Scientist: The target is profilin from Erysiphe: MSWQRALLGSGHVDLATIVGFEDQAIWASSKGFVPSADEIKEIISGLKQTNLDKLRVDGLYIAGERYVLTKSEDRTLIVRKGKEGVVIVKSKKAILIAHYNESMLATNCSFIVEGLADYLEKQGY

The starting binder is a nanobody: QVQLQESGGGLVQAGGSLRLSCAASEHTFSLYNMGWFRQAPGKEREFVAAISSNGGSTYYADSVKGRFTISRDNAKRTQYLQMSSLKPEDTAVYYCAAGLFDVESESPEFVYYWGQGTQVTVSS

This is the structural model for those sequences.
């Protein structure tokens, strides 16, 4: 999928998954970075800001790994595990889930993912 | 977000040279591939040149190879297009582009930001 390749090619995202917001289906995923159906539901609840207290206590699991919520604002969640983390941004029709490793910065990852989300919305997605 | 401002356009005689600049408003310039597209009256916007975010790769349309050079200075948040041996067919509005577009594709897909454009007119 060209959207996943754009994220990975930036040099600030090492694993990416794209989920349809309405159907909750995985449109593209990196090997080993496939959220379960239950994890996708939790991500969506977090994006709707309906379970933030729970997420702050329990953490957010993505592909079986636990991350701590560090930011929830508008259409964006940022979660961390030590020096790595995941930036999650919703566009109109898609959820962009981007992992950054310890050699990458959350701020750069977030900028890249937010930029793609804006581009997709201009395209109707 | 990123705002792009072109400068350096103008009127030049055939065989002359011109240097276009494109300044980005924000410190995040280094995260994007950058490039130039141009549009002549009655024609579709076409690719001219691109440079990767780290400056390590450059790509040119066949029509400008050997005459144009793209470069970038990330510390100044600016990219440049040095145009030499200019021809009347180079006359166009030149647009700065930034985004995650594929520098080798010559396609505007995943251009996130466009500048306003700067007119280059090459007289015979």

Where do they meet?

Colleague: Mostly on profilin's helices. Numbering sequentially along each chain, the nanobody's CDR1 residues T28, L31 and Y32 gather around profilin's F111, while L100, F110 and Y112 in CDR3 cover a surface including profilin's A6, I112 and Y119. The structures and all changes in binding are computed, not measured. Each round is compared with the working design, the best so far.

Scientist: What happens with T28→S and L100→V?

Colleague: The pair underperforms in silico and is dropped. T28 rests against profilin's F111, and L100 against its A6 and I112. Both edits remove nonpolar surface, but no reliable binding arrangement emerges to separate their effects.

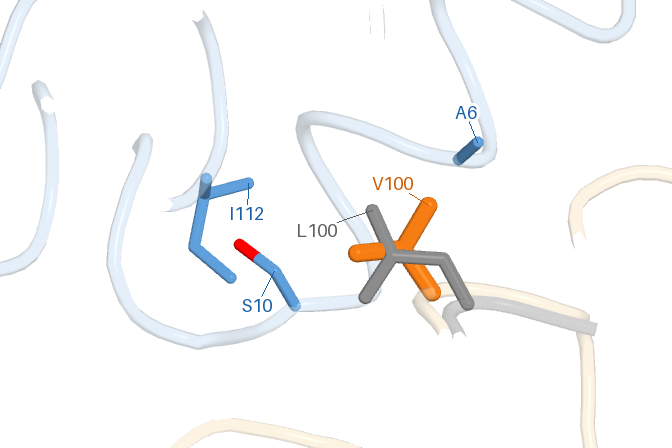
L100→V beside profilin's A6, S10 and I112, with the old side chain gray, the new one orange and target residues blue. Here and below, any dashes link polar atoms that lie close in one sampled model; a bond that most other predictions lack is treated as absent in the text.

Scientist: And L31→P with Y112→R?

Colleague: They are predicted to diminish binding, so neither stays. L31 meets profilin's H12, N108 and F111, and Y112 its G115 and Y119. The new contacts are uncertain: proline may distort the loop, or arginine's charge may suit the patch poorly.

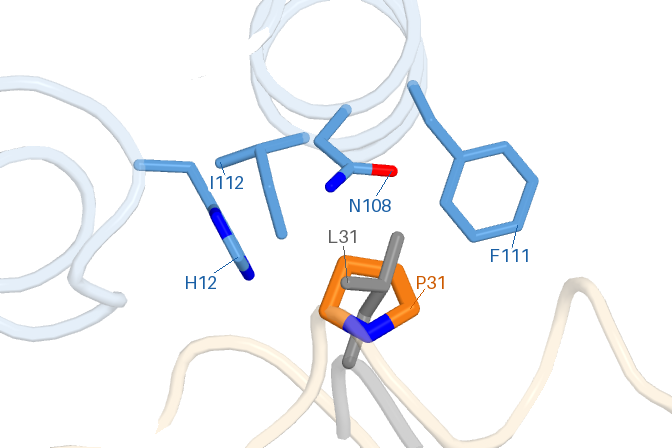
L31→P near profilin's H12, N108, F111 and I112.

Scientist: What about L31→H and Y32→H?

Colleague: These are expected to reduce affinity and are set aside. Both original residues touch profilin's F111. Polar histidines may be poorer partners for that ring, though their placement is unresolved.

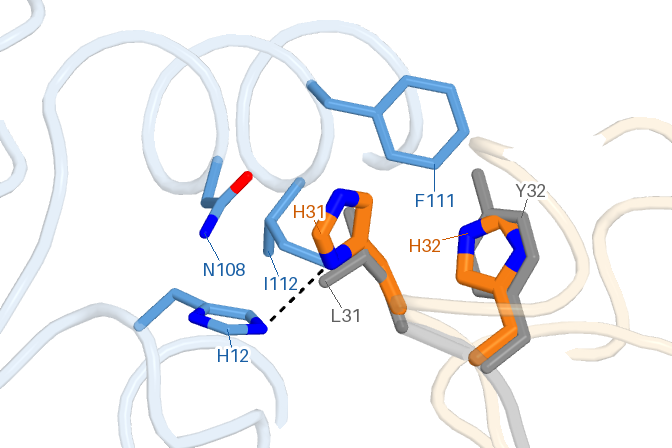
L31→H and Y32→H with profilin's H12, N108, F111 and I112.

Scientist: How does the nanobody's V111→L fare?

Colleague: It underperforms in silico, so valine stays. V111 only grazes profilin's Y119, and the variant has no dependable model, so contacts don't explain this.

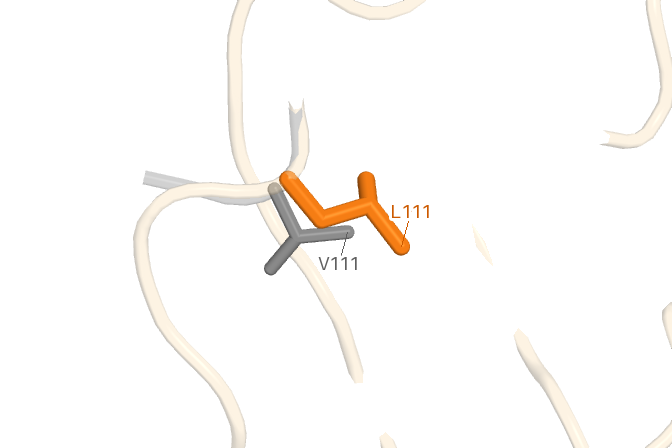
V111→L, with no profilin residue close enough to draw.

Scientist: And L100→V alone?

Colleague: It is predicted to diminish binding and is discarded. The shorter valine may not reach profilin's A6 and I112 as leucine does, although the new geometry is unclear.

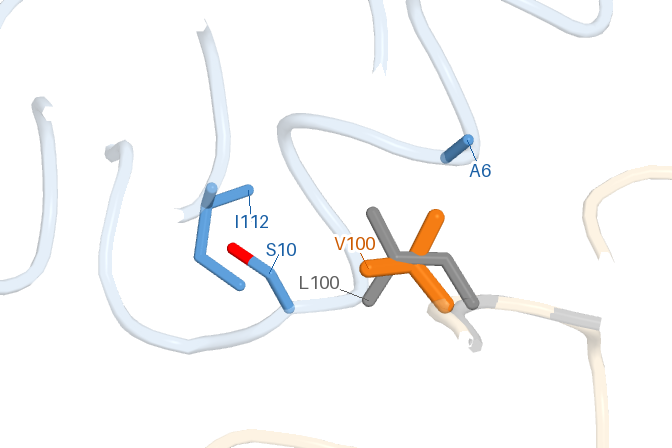
L100→V with profilin's A6, S10 and I112.

Scientist: What about L100→W?

Colleague: That also underperforms in silico, leaving leucine in place. Tryptophan cannot be positioned reliably, but might crowd the space by profilin's A6 and I112. Taken with valine, it suggests that fit matters beyond hydrophobicity.

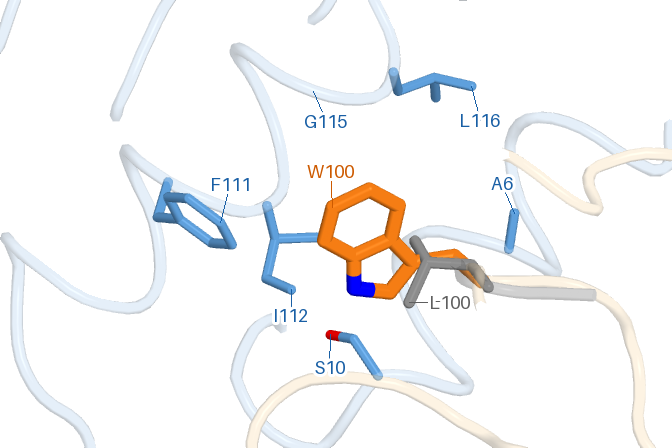
L100→W among profilin's A6, S10, F111, I112, G115 and L116.

Scientist: And the nanobody's V111→F?

Colleague: It is expected to reduce affinity, so valine remains. With only a glancing contact to profilin's Y119 before and no trustworthy arrangement after, the cause is unknown.

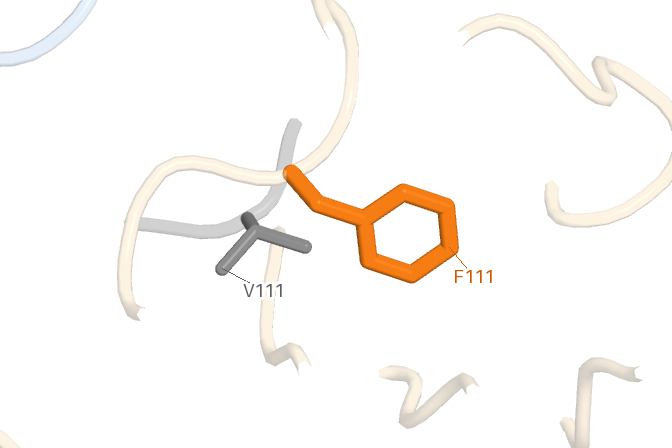
V111→F, with no profilin residue within drawing range.

Scientist: What does Y32→P do?

Colleague: It is predicted to diminish binding and isn't kept. Proline removes the aromatic ring lying against profilin's F111 and restricts the backbone. Either could matter, but the complex is too uncertain to tell.

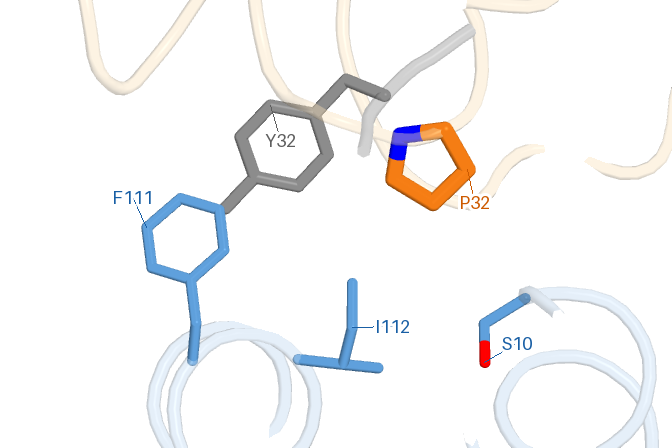
Y32→P near profilin's S10, F111 and I112.

Scientist: And Y112→H?

Colleague: Histidine underperforms in silico and is dropped. Its contacts are unresolved, but a smaller, more polar ring may cover profilin's G115 and Y119 less well than tyrosine.

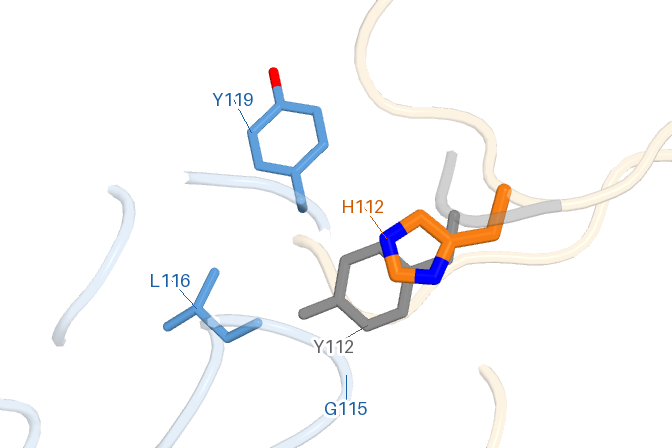
Y112→H beside profilin's G115, L116 and Y119.

Scientist: What about Y32→F with F110→A?

Colleague: Together they are expected to reduce affinity, so the starting sequence remains the working design. Position 32, against profilin's F111, loses only a hydroxyl. Position 110 loses its ring where it meets profilin's S2, W3, A6, L116 and Y119. That looks costlier, but neither edit is isolated and no convincing complex emerges.

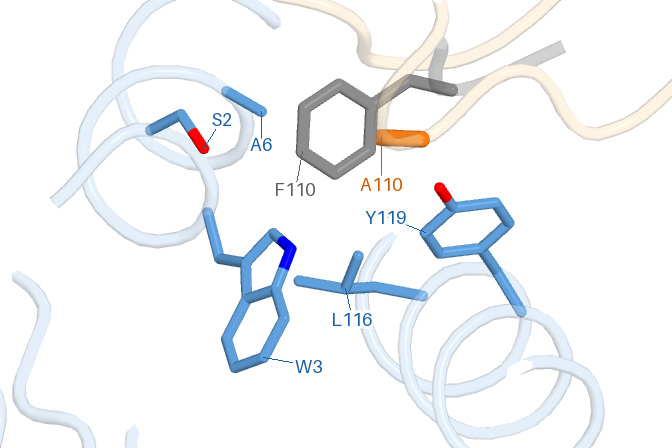
F110→A with profilin's S2, W3, A6, L116 and Y119.

Scientist: And Y32→L with E109→D?

Colleague: This pair outperforms in silico and becomes the working design. L32 keeps tyrosine's contact with profilin's F111. E109 brushes profilin's S2 and Y119, and the shorter D109 only the latter. Leucine may fit the target's ring better, but this round cannot assign credit.

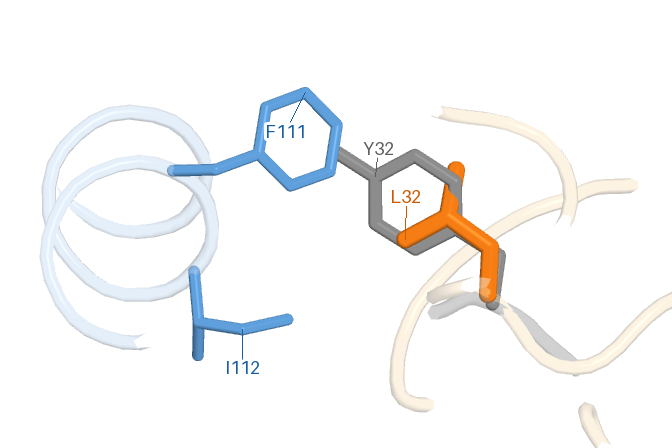
Y32→L beside profilin's F111 and I112.

Scientist: How about L31→Y with F110→L?

Colleague: They are predicted to diminish binding sharply, and neither is kept. Tyrosine adds bulk where L31 meets profilin's H12, N108 and F111, while leucine trims the side chain lying between profilin's W3 and Y119. With the new contacts undetermined, either could be responsible.

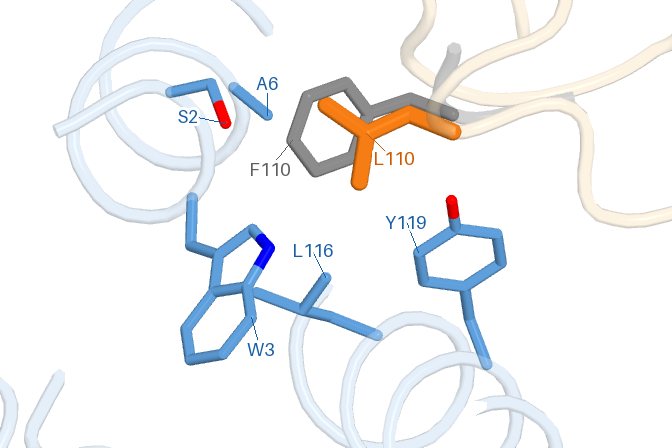
F110→L with profilin's S2, W3, A6, L116 and Y119.

Scientist: What does D109→I do?

Colleague: It is expected to enhance affinity and joins the working design. Aspartate skims profilin's Y119, whereas isoleucine makes no lasting target contact. Elsewhere, the nanobody's D102 gains a salt bridge to profilin's R5. Meanwhile, L100 leaves profilin's S10, and profilin's Y119 loses both its hydrogen bond to F110's backbone and its packing with Y112. The benefit may be indirect, through a shift in CDR3.

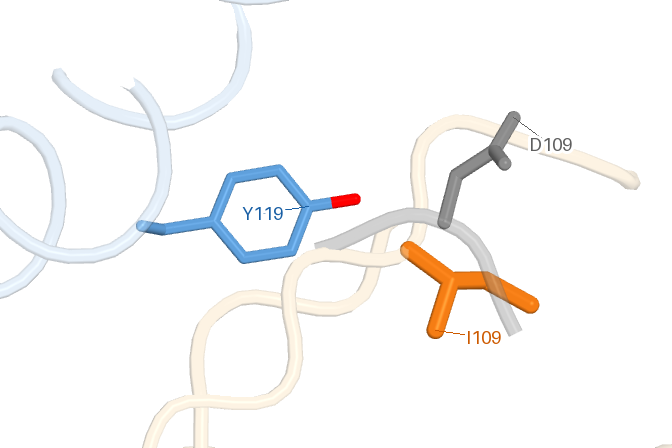
D109→I near profilin's Y119.

Scientist: And L32→Y?

Colleague: The reversal underperforms badly in silico, so leucine stays. L32 sits against profilin's F111, while tyrosine yields no credible arrangement. This isolates a preference for leucine in the current design, perhaps because it is more compact.

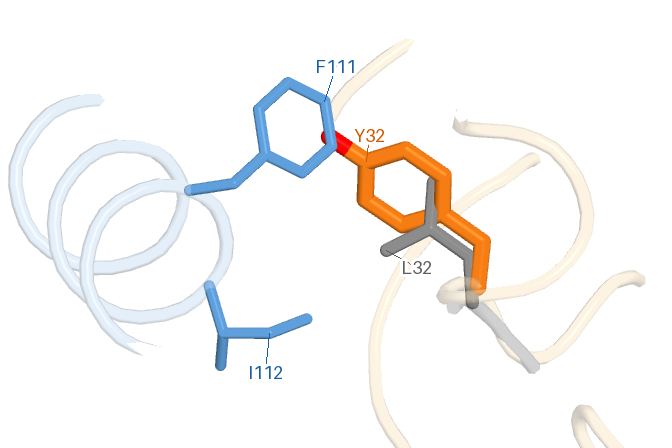
L32→Y beside profilin's F111 and I112.

Scientist: What about Y112→L?

Colleague: Predicted binding is about the same, and the working design stands. Here Y112 hydrogen-bonds to the backbone of profilin's I112 and L116 and lies against its G115 and L116. Leucine gives up those bonds, keeps the packing and adds profilin's Y119. The nanobody's V2 also reaches profilin's F111, while F110 leaves profilin's S2. The gains and losses may cancel.

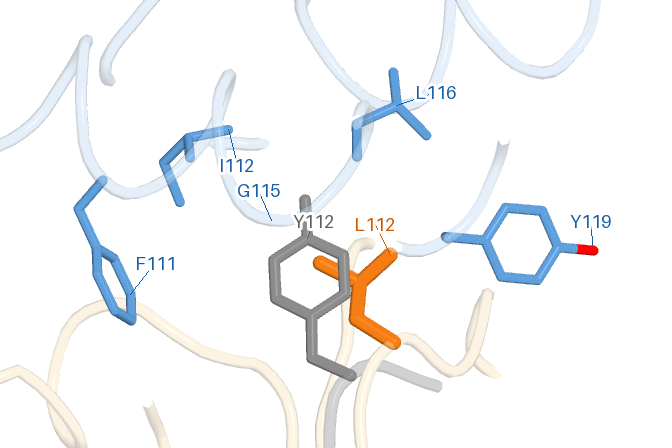
Y112→L among profilin's F111, I112, G115, L116 and Y119.

Scientist: And L100→G?

Colleague: It is expected to reduce affinity greatly and is discarded. The complex is unresolved, but glycine has no side chain to replace leucine against profilin's A6 and I112, and may also loosen the loop.

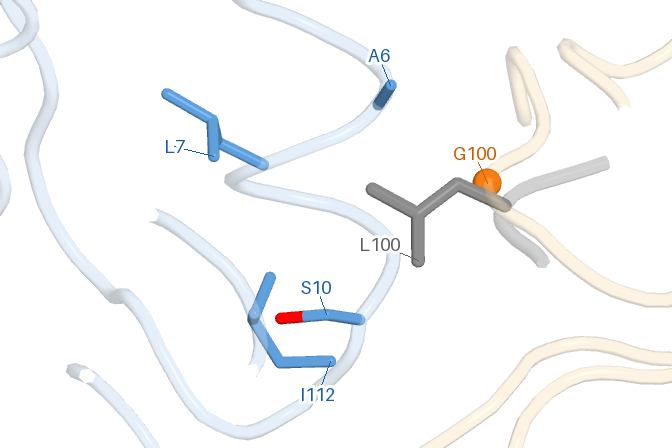
L100→G near profilin's A6, L7, S10 and I112.

Scientist: What about F110→L with Y112→L?

Colleague: The combination is predicted to boost binding, and both edits carry forward. L110 keeps profilin's L116 and Y119 but releases its S2, W3 and A6. L112 again trades hydrogen bonds for contact with profilin's Y119, and the nanobody's V2 meets profilin's F111. Since Y112→L alone is neutral, F110→L appears to help in this setting, though its reduced contacts don't explain why.

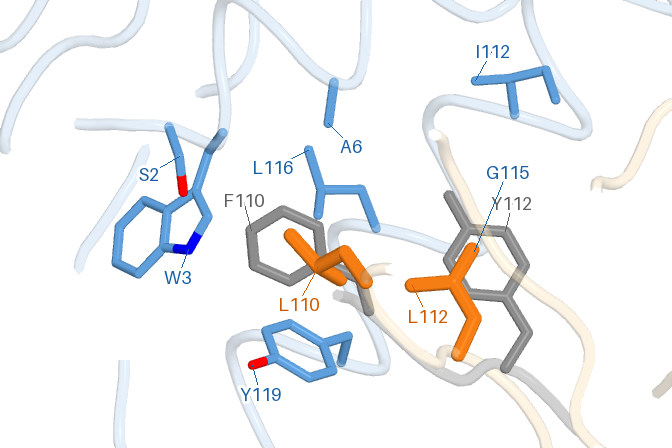
F110→L and Y112→L with profilin's S2, W3, A6, I112, G115, L116 and Y119.

Scientist: And I109→D?

Colleague: It outperforms in silico and is kept. Isoleucine has no stable target contact, and aspartate just brushes profilin's Y119. However, L110 gains contact with profilin's A6 and a backbone hydrogen bond to its Y119. The nanobody's E104 loses its packing and salt bridge with profilin's R5, and L112 leaves profilin's L116. Since the opposite edit is favored earlier, position 109 may act through loop shape, depending on its neighbors.

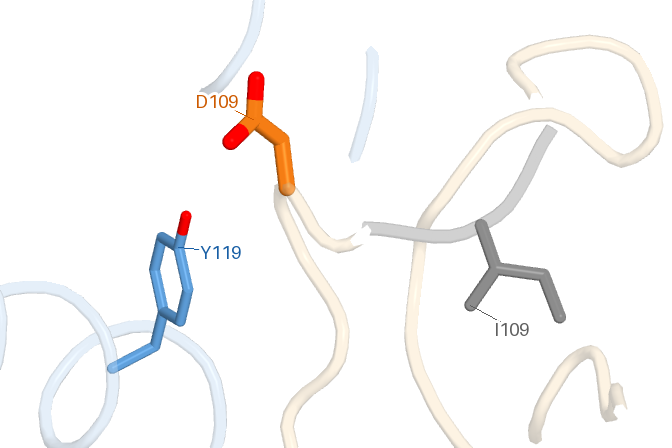
I109→D near profilin's Y119, with the old binder laid onto the new pose.

Scientist: Which design is best overall?

Colleague: The one carrying Y32→L, E109→D, F110→L and Y112→L, which far outperforms the start in silico and has a confidently predicted interface: QVQLQESGGGLVQAGGSLRLSCAASEHTFSLLNMGWFRQAPGKEREFVAAISSNGGSTYYADSVKGRFTISRDNAKRTQYLQMSSLKPEDTAVYYCAAGLFDVESESPDLVLYWGQGTQVTVSS

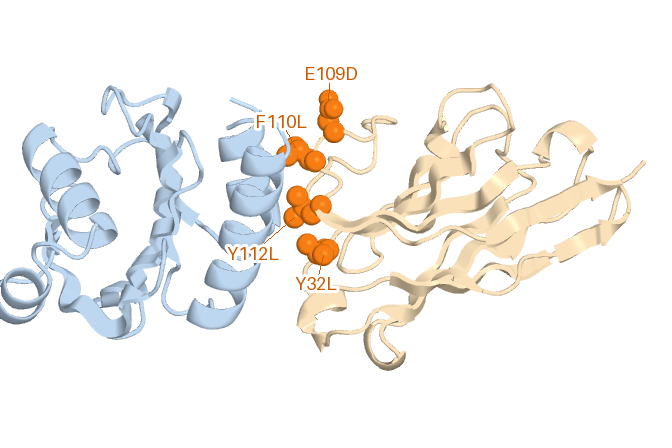
The whole final complex, with profilin pale blue, the nanobody pale orange and side chains that differ from the start as orange spheres.

Scientist: So what does this target want from a binder?

Colleague: The predictions favor medium-sized nonpolar side chains against its helices. The nanobody's L31 and L32, joined by V2 and T28, surround profilin's F111. L100 spans profilin's A6 and I112. L110 meets profilin's A6 and Y119, hydrogen-bonding to the latter through its own backbone. L112 covers profilin's G115 and Y119, although tyrosine does about as well there alongside F110. At the nanobody's position 109, the preference between aspartate and isoleucine depends on the surrounding loop.

On the nanobody, the predictions disfavor valine, glycine or tryptophan at 100, proline or a return to tyrosine at 32, histidine at 112, and enlarging V111 to leucine or phenylalanine. Replacing L31 or cutting position 110 to alanine also looks unfavorable, though that evidence comes only from paired edits.